Interviewer: The target is ribonuclease G from Enterobacteriaceae, possibly just one domain of it: METVCYEIMREIVRVHHAYDSDRFLVYASPAVAEALKGEESHALAEVEIFVGKQVKVQVEPLYNQEQFDVVMM

The starting binder is a nanobody, numbered sequentially along its chain: QVQLQESGGGLVQAGGSLRLSCTVSGRLPSNFLMGWFRQAAGKGREFVAAMIWRSGAGYHTDSVKGRFTISKDSAKNTMYLQMNSLKPEDTAVYYCAHKAGRAYNLSEEGFDNWGQGTQVTVSS

This is the structural model for those sequences.
């Protein structure tokens, strides 16, 4: 779970220069989404500061804990 | 490596309906983004709709919301665009597009693979 949160944040950092976008939308399992909003919220906030864009986290109920999507809006 | 084939275009009167299809073949990853773009004569390609394949999460540009619906048939590896209440302004070549991976952008640059396009003409 913690490892997937780091993968998501790493992916955001990796791609933030690739396209002209206003924000990120992350789809993740209920457990990963809760962790990103809770115990990993400080790390996620630091990512938002680094990339200069907000990250919205959306629950995808049918995803397993290793599945996620990052959408650049 | 991934091949896309559009079909279902044609001539239709304003207010009518068409359903476009895009069949996806080749070496398919476990998840991908599919999209519909359109290009009117003399204009650039513009985003119409997209869908994350695994979840079915869909996105539509504002001008087509309520009129166009993106959907899929996973058994046939086919994406659809149901176009209702068509207007002459919807006249364009419609393209399906594909992006593998886990990070997606909905602009033209965000897609790696494109179909050949299908013409939709809406007469007044």
């Amino acid at each position: 779970m913690e490892t997937v949160c780091y993968e998501i944040m790493r992916e955001i950092v990796r791609v933030h220069h690739a396209y002209d976008s206003d924000r990120f939308l992350v789809y993740a399992s209920p457990a990963v989404a809760e962790a990103l909003k809770g115990e990993e919220s400080h790390a996620l906030a630091e990512v938002e500061i680094f990339v200069g864009k907000q990250v919205k986290v959306q629950v995808e109920p049918l995803y397993n804990q290793e599945q996620f999507d990052v959408v650049m809006m | 490596q991934v091949q896309l084939q559009e079909s279902g275009g044609g001539l239709v009167q304003a207010g009518g309906s068409l359903r476009l299809s895009c069949t996806v073949s080749g070496r398919l990853p476990s998840n991908f983004l599919m999209g519909w773009f359109r290009q009117a004569a003399g204009k650039g390609r513009e985003f119409v709709a997209a869908m994350i394949w695994r979840s079915g999460a869909g996105y539509h540009t504002d001008s087509v919301k309520g009129r166009f619906t993106i959907s899929k048939d996973s058994a046939k590896n086919t994406m659809y665009l149901q176009m209702n209440s068509l207007k002459p302004e919807d006249t364009a070549v419609y393209y399906c597009a594909h992006k593998a991976g886990r990070a997606y952008n909905l602009s033209e640059e965000g897609f790696d693979n494109w179909g050949q396009g299908t013409q939709v003409t809406v007469s007044s």

Where do they meet?

Designer: The site includes the target's helix residues E7, E11, R14 and V15, strand residues L25, Y27 and D69 to M73, and nearby loops. The nanobody's CDR3 forms backbone hydrogen bonds with target V70 and M72, while CDR2 lies against target Y27, E60 and Y63. Every structure and outcome here is computed, not measured. Each trial builds on, and is compared with, the best design so far, the incumbent.

Interviewer: If S55N were made in the binder, would binding suffer?

Designer: No, it is predicted to hold steady. In CDR2, S55 rests against target E60 and Y63. Asparagine keeps those contacts and adds a hydrogen bond to Y63, which may only compensate for the water it displaces. The starting design remains the incumbent.

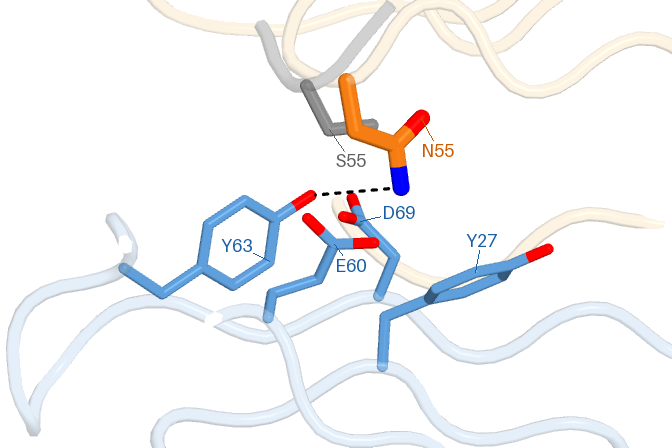
S55N near target Y27, E60, Y63 and D69, with the old side chain gray, the new one orange and target residues blue. In every panel, a dashed line is a polar contact in that particular model; a bond that most other predictions lack is treated as absent in the text.

Interviewer: Is the Y104L variant's binding stronger or weaker?

Designer: Much weaker, in the prediction. This CDR3 tyrosine lies against target D69 while its backbone pairs with V70 and M72. With leucine, no reliable complex emerges. A branched aliphatic side chain probably suits the acidic neighbor less well than a flat ring with a polar group.

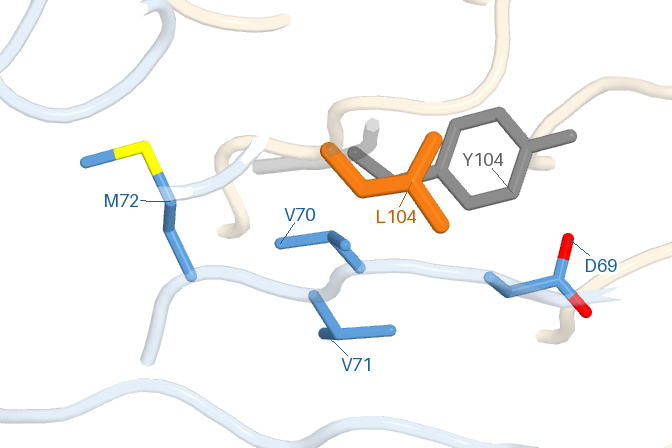
Y104L beside target D69, V70, V71 and M72.

Interviewer: Can Y59V+G110P be regarded as beneficial?

Designer: No, it is predicted to be highly detrimental, leaving the binder's placement uncertain. Y59 in CDR2 hydrogen-bonds to target Y27 and contacts Y27 and M73, while G110 in CDR3 only grazes target Y19. Valine may be too short, or proline may distort the loop.

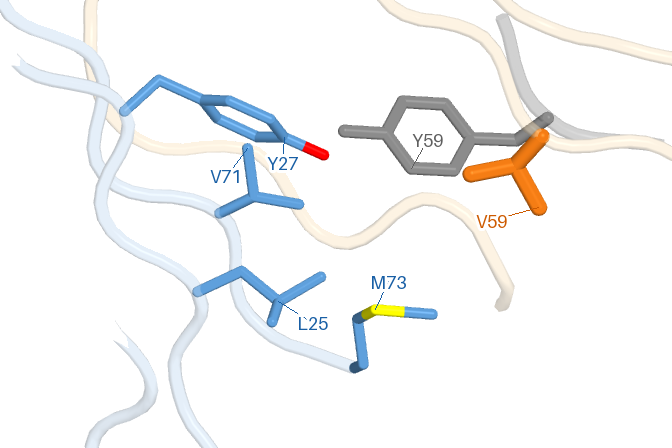
Y59V with target L25, Y27, V71 and M73.

Interviewer: Would binding suffer with N105D?

Designer: Yes, severely, according to the model, which finds no convincing arrangement. N105 in CDR3 sits against target Y19 and M72. Aspartate is nearly the same shape, so the likely problem is a partly buried charge or the loss of the amide's hydrogen-bond donor.

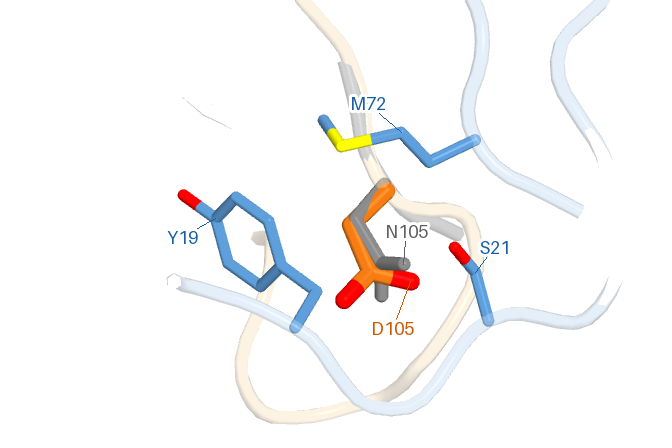
N105D near target Y19, S21 and M72.

Interviewer: Which word fits L106H, stronger or weaker?

Designer: Weaker, by a wide predicted margin. L106 in CDR3 makes a hydrophobic contact with target V71, and the histidine variant has no dependable binding mode. A polar ring seems a poor partner for that valine.

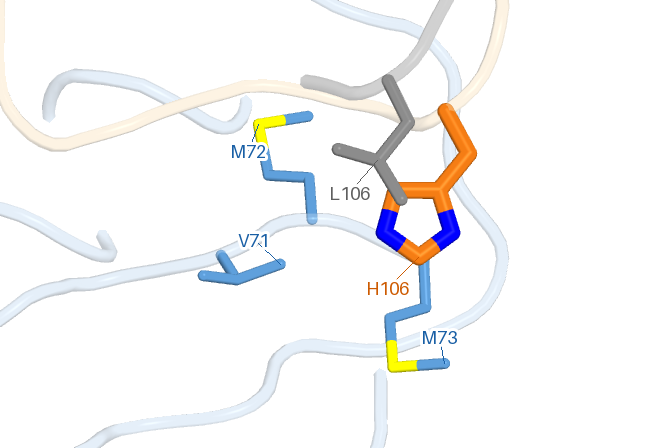
L106H beside target V71, M72 and M73.

Interviewer: Does I52T+L106Y help the binder engage the target?

Designer: No, the computed effect is very harmful, with no settled complex. Threonine shrinks the CDR2 side chain touching target Y27 and D69, and tyrosine puts a bulky ring beside target V71. Either could be responsible.

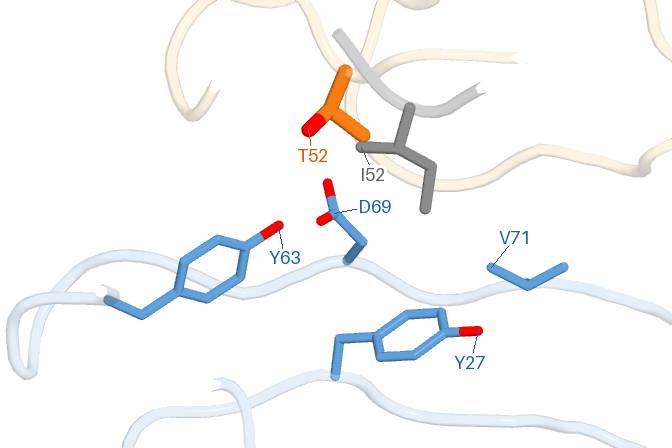
I52T with target Y27, Y63, D69 and V71.

Interviewer: If Y59R+L106F were made, would binding suffer?

Designer: Yes, it is expected to suffer greatly, and the model cannot place the binder with confidence. Arginine brings charge to the largely nonpolar patch around target Y27 and M73. Phenylalanine stays hydrophobic beside target V71 but changes shape. Their effects cannot be separated.

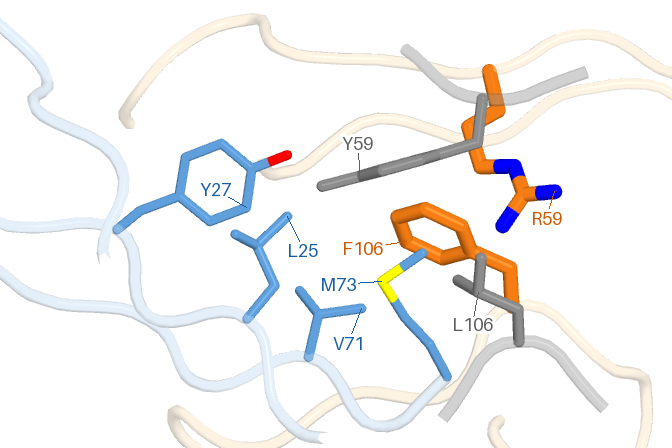
Y59R+L106F near target L25, Y27, V71 and M73.

Interviewer: Stronger or weaker for R54N+Y59V?

Designer: Far weaker, as modelled, with no trustworthy orientation. Asparagine shortens the CDR2 side chain that reaches target Y63 and Q67, and valine again removes the ring beside target Y27. Two poor results now share Y59V, which casts suspicion on it without isolating it.

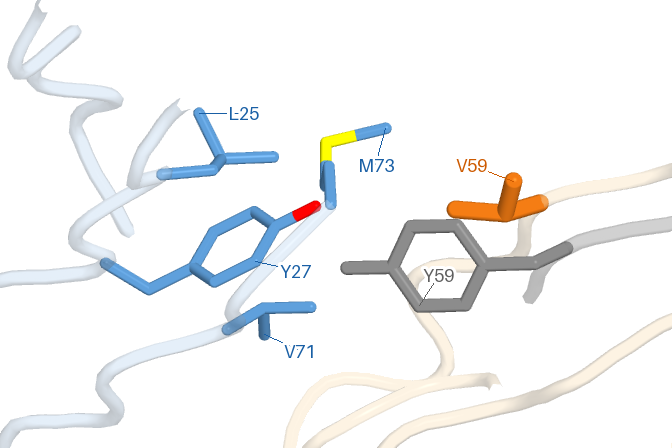
Y59V beside target L25, Y27, V71 and M73.

Interviewer: Can I52Q+Y104F be counted as beneficial?

Designer: No, it is predicted to be very damaging, and the interface becomes uncertain. Glutamine makes the contact with target Y27 more polar, while phenylalanine keeps the ring by target D69 but drops its hydroxyl. Either might matter. The starting design is still the incumbent.

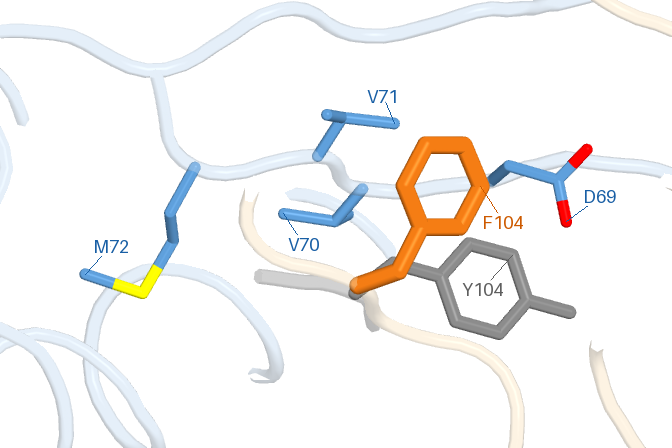
Y104F with target D69, V70, V71 and M72.

Interviewer: Would A103S make binding suffer?

Designer: No, predicted binding actually improves. A103 in CDR3 touches V15 on the target's helix. Serine keeps that contact and also reaches target E11, hydrogen-bonding to it. A small hydroxyl apparently satisfies the carboxylate without crowding the helix. Although binder E109 loses contact with target Y19, A103S is carried forward in the new incumbent.

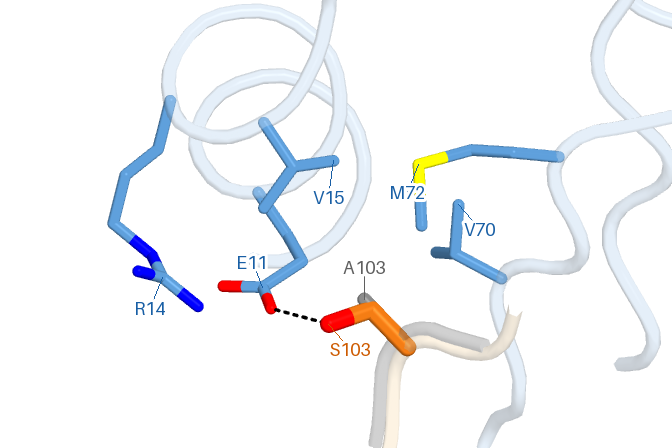
A103S near target E11, R14, V15, V70 and M72.

Interviewer: Does P29S+Y59F come out stronger or weaker?

Designer: Stronger, in the prediction. Position 29 in CDR1 has no consistent target contact before or after. At 59, tyrosine hydrogen-bonds to target Y27 and touches M73, whereas phenylalanine gives up the bond and nestles among L25, Y27, V71 and M73. Binder L106 also picks up contact with target V71, while S103 loses V15. Better hydrophobic packing is a plausible explanation, though P29S may contribute. Both replacements join the incumbent.

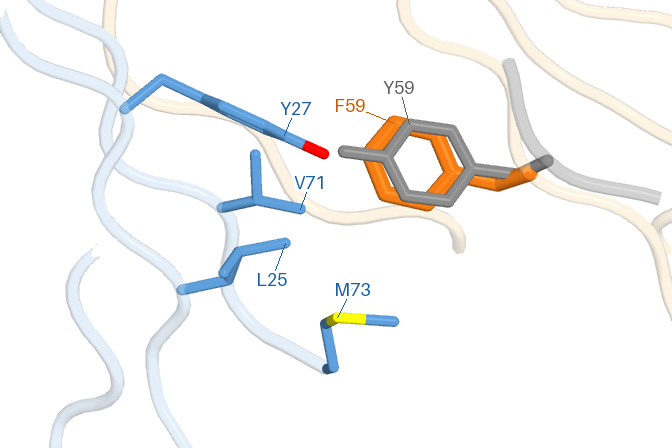
Y59F among target L25, Y27, V71 and M73.

Interviewer: Is R102G beneficial for engaging the target?

Designer: No, it is predicted to be detrimental. R102 in CDR3 forms a salt bridge with target E7 and leans on F68. Glycine loses both, keeping only the backbone bond to target V70, and binder N105 loses a hydrogen bond to the backbone of target M72. The arginine seems to anchor this end of the loop.

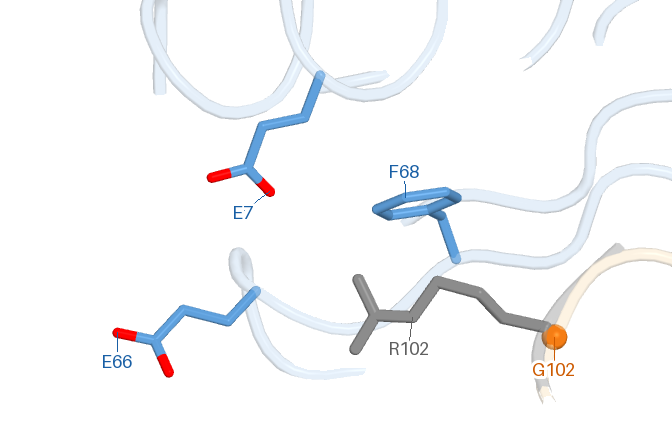
R102G near target E7, E66 and F68.

Interviewer: If F59L+S103K were made, would binding suffer?

Designer: Yes, heavily, in the calculation, which yields no credible complex. Leucine removes the ring from the target's hydrophobic patch, and lysine replaces the serine bonded to target E11. Its charge might suit E11, but it is long and target R14 is close. Neither replacement can be singled out.

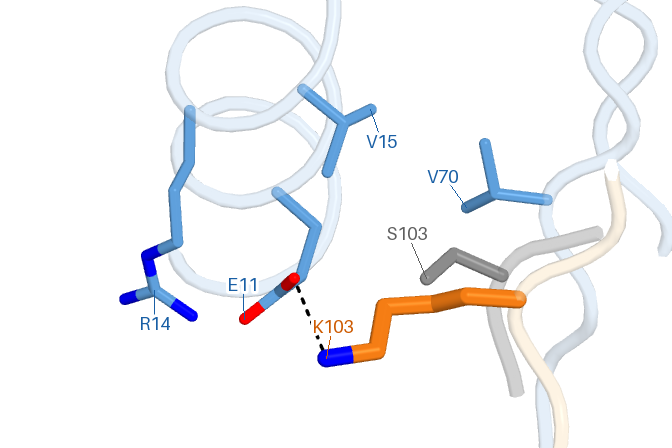
S103K with target E11, R14, V15 and V70.

Interviewer: Pick the word for I52K: stronger or weaker?

Designer: Weaker, and the predicted drop is large, with no well-defined placement. Isoleucine fits against target Y27 and D69. Lysine could in principle pair with D69, but this spot appears to favor compact hydrophobic packing, consistent with the earlier threonine and glutamine combinations.

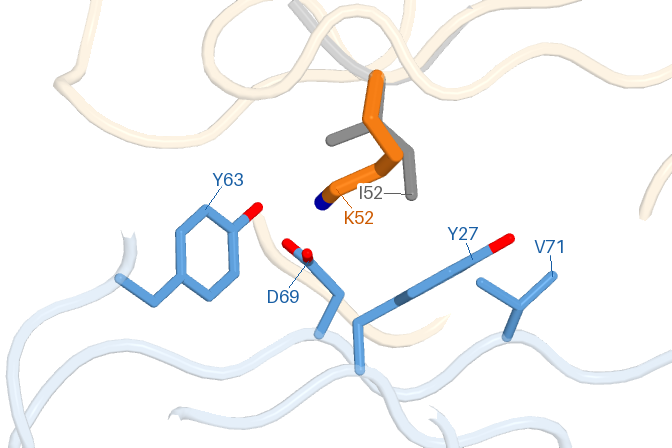
I52K laid onto the earlier design's pose, with target Y27, Y63, D69 and V71.

Interviewer: Can A57I+Y104L be regarded as beneficial?

Designer: No, it is expected to be strongly detrimental, and the complex is unresolved. Isoleucine adds bulk where A57 in CDR2 meets target Y27. But Y104L, beside target D69, was already very harmful alone, so we learn little about A57I.

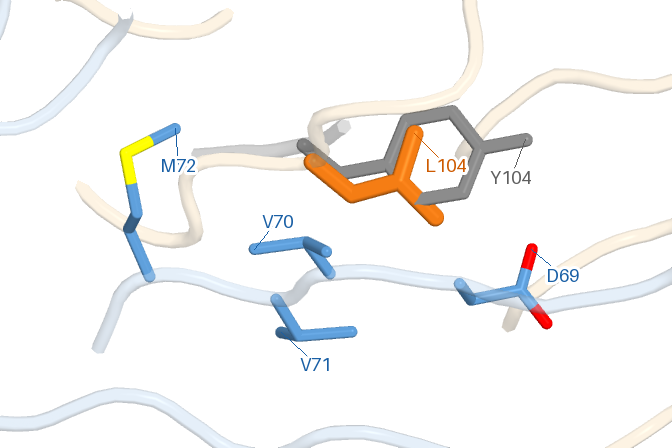
Y104L near target D69, V70, V71 and M72.

Interviewer: Would binding suffer under S103R+Y104L?

Designer: Yes, the predicted loss is large, again without a reliable fit. Arginine replaces the small hydroxyl at target E11 and may crowd the helix, but losing the ring beside target D69 could explain the result by itself.

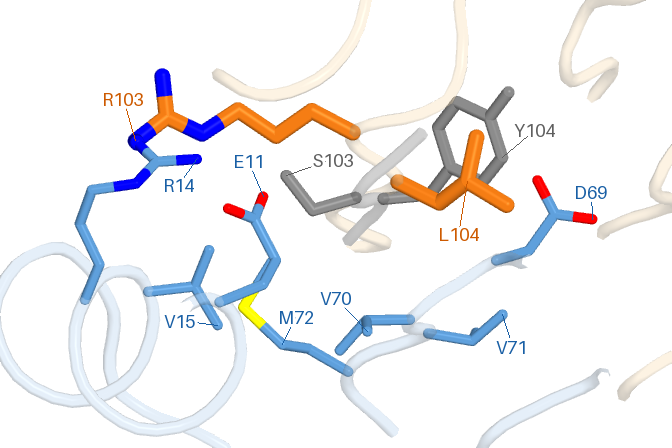
S103R+Y104L with target E11, R14, V15, D69, V70, V71 and M72.

Interviewer: And Y104H+E109T, stronger or weaker?

Designer: Stronger, as computed. Histidine keeps the backbone pairing with target V70 and M72 and the contact with D69, then adds a hydrogen bond to D69 and packing against V71. Threonine at 109 in CDR3 gives up glutamate's contact with target Y19, and binder N105 loses its bond to the M72 backbone. A compact polar ring plausibly suits D69, though the credit belongs to the pair, and both enter the incumbent.

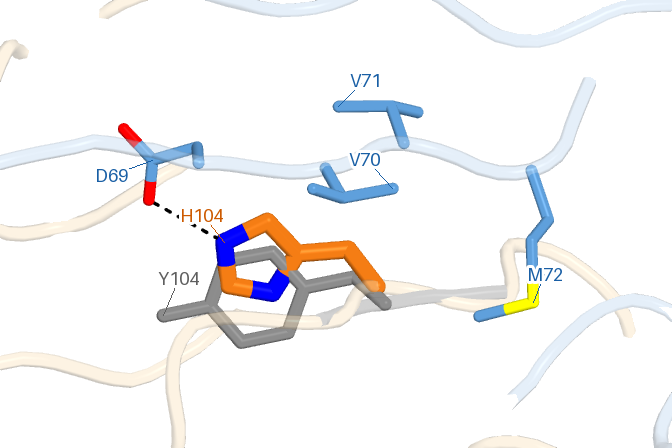
Y104H beside target D69, V70, V71 and M72.

Interviewer: Is R102L+L106N of benefit?

Designer: No, it is modelled as highly detrimental, with the binder's position in doubt. Leucine cannot form the salt bridge to target E7, and asparagine puts a polar amide against target V71. Both positions have proved sensitive on their own, so both may contribute.

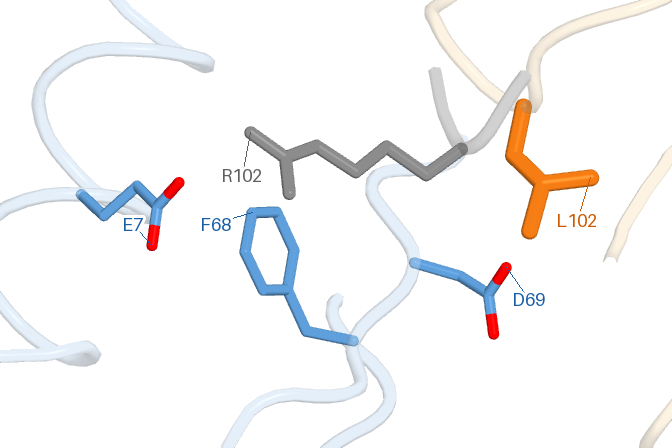
R102L laid onto the earlier design's pose, with target E7, F68 and D69.

Interviewer: If S55L+L106I were made, would binding suffer?

Designer: Yes, predicted binding suffers greatly. Leucine at 55 keeps target E60 and Y63 and adds Y27, and binder R54 gains a hydrogen bond to target Y63 and a salt bridge with D69. However, binder A57 loses target Y27, and isoleucine at 106 only brushes target V71 and M72. Those losses may outweigh the gains, but the contacts do not fully explain so large a drop.

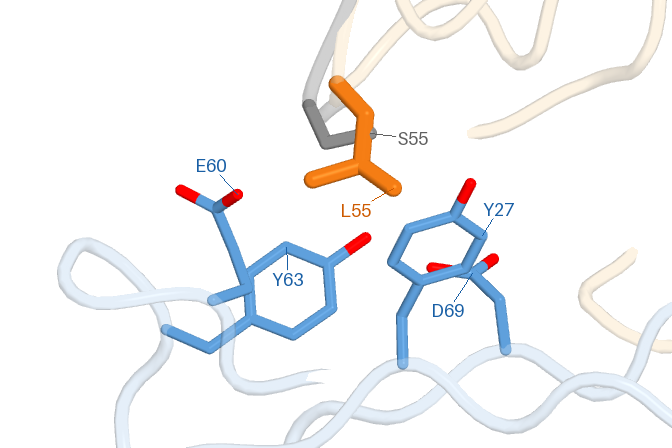
S55L near target Y27, E60, Y63 and D69.

Interviewer: Which design is best overall?

Designer: The incumbent carrying P29S+Y59F+A103S+Y104H+E109T. It is predicted to bind far better than the starting design, with a confidently modelled interface. Its sequence is: QVQLQESGGGLVQAGGSLRLSCTVSGRLSSNFLMGWFRQAAGKGREFVAAMIWRSGAGFHTDSVKGRFTISKDSAKNTMYLQMNSLKPEDTAVYYCAHKAGRSHNLSETGFDNWGQGTQVTVSS

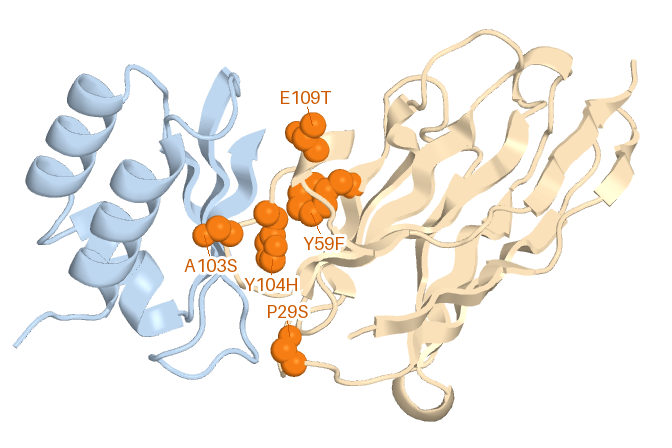
The whole final complex, with the target pale blue, the binder pale orange and side chains that differ from the start as orange spheres.

Interviewer: What does this target want from a binder?

Designer: The predictions favor a CDR3 whose backbone pairs with target V70 and M72, supported by closely matched side chains. That means arginine at 102 for target E7, a small hydroxyl at 103 for E11, a polar ring such as histidine at 104 for D69, neutral asparagine at 105 against M72, and leucine at 106 against V71. In CDR2, they favor isoleucine at 52 against target Y27 and an aromatic ring at 59, with phenylalanine covering target L25, Y27, V71 and M73.

They argue against lysine at 52, glycine at 102, leucine at 104, aspartate at 105 and histidine at 106. Nonaromatic residues at 59, long basic ones at 103 and other replacements at 106 also look unfavorable, though that evidence comes only from combinations. An added hydrogen bond is not enough by itself, and the best modelled design adds its new ones to target E11 and D69 while keeping the hydrophobic packing around V71.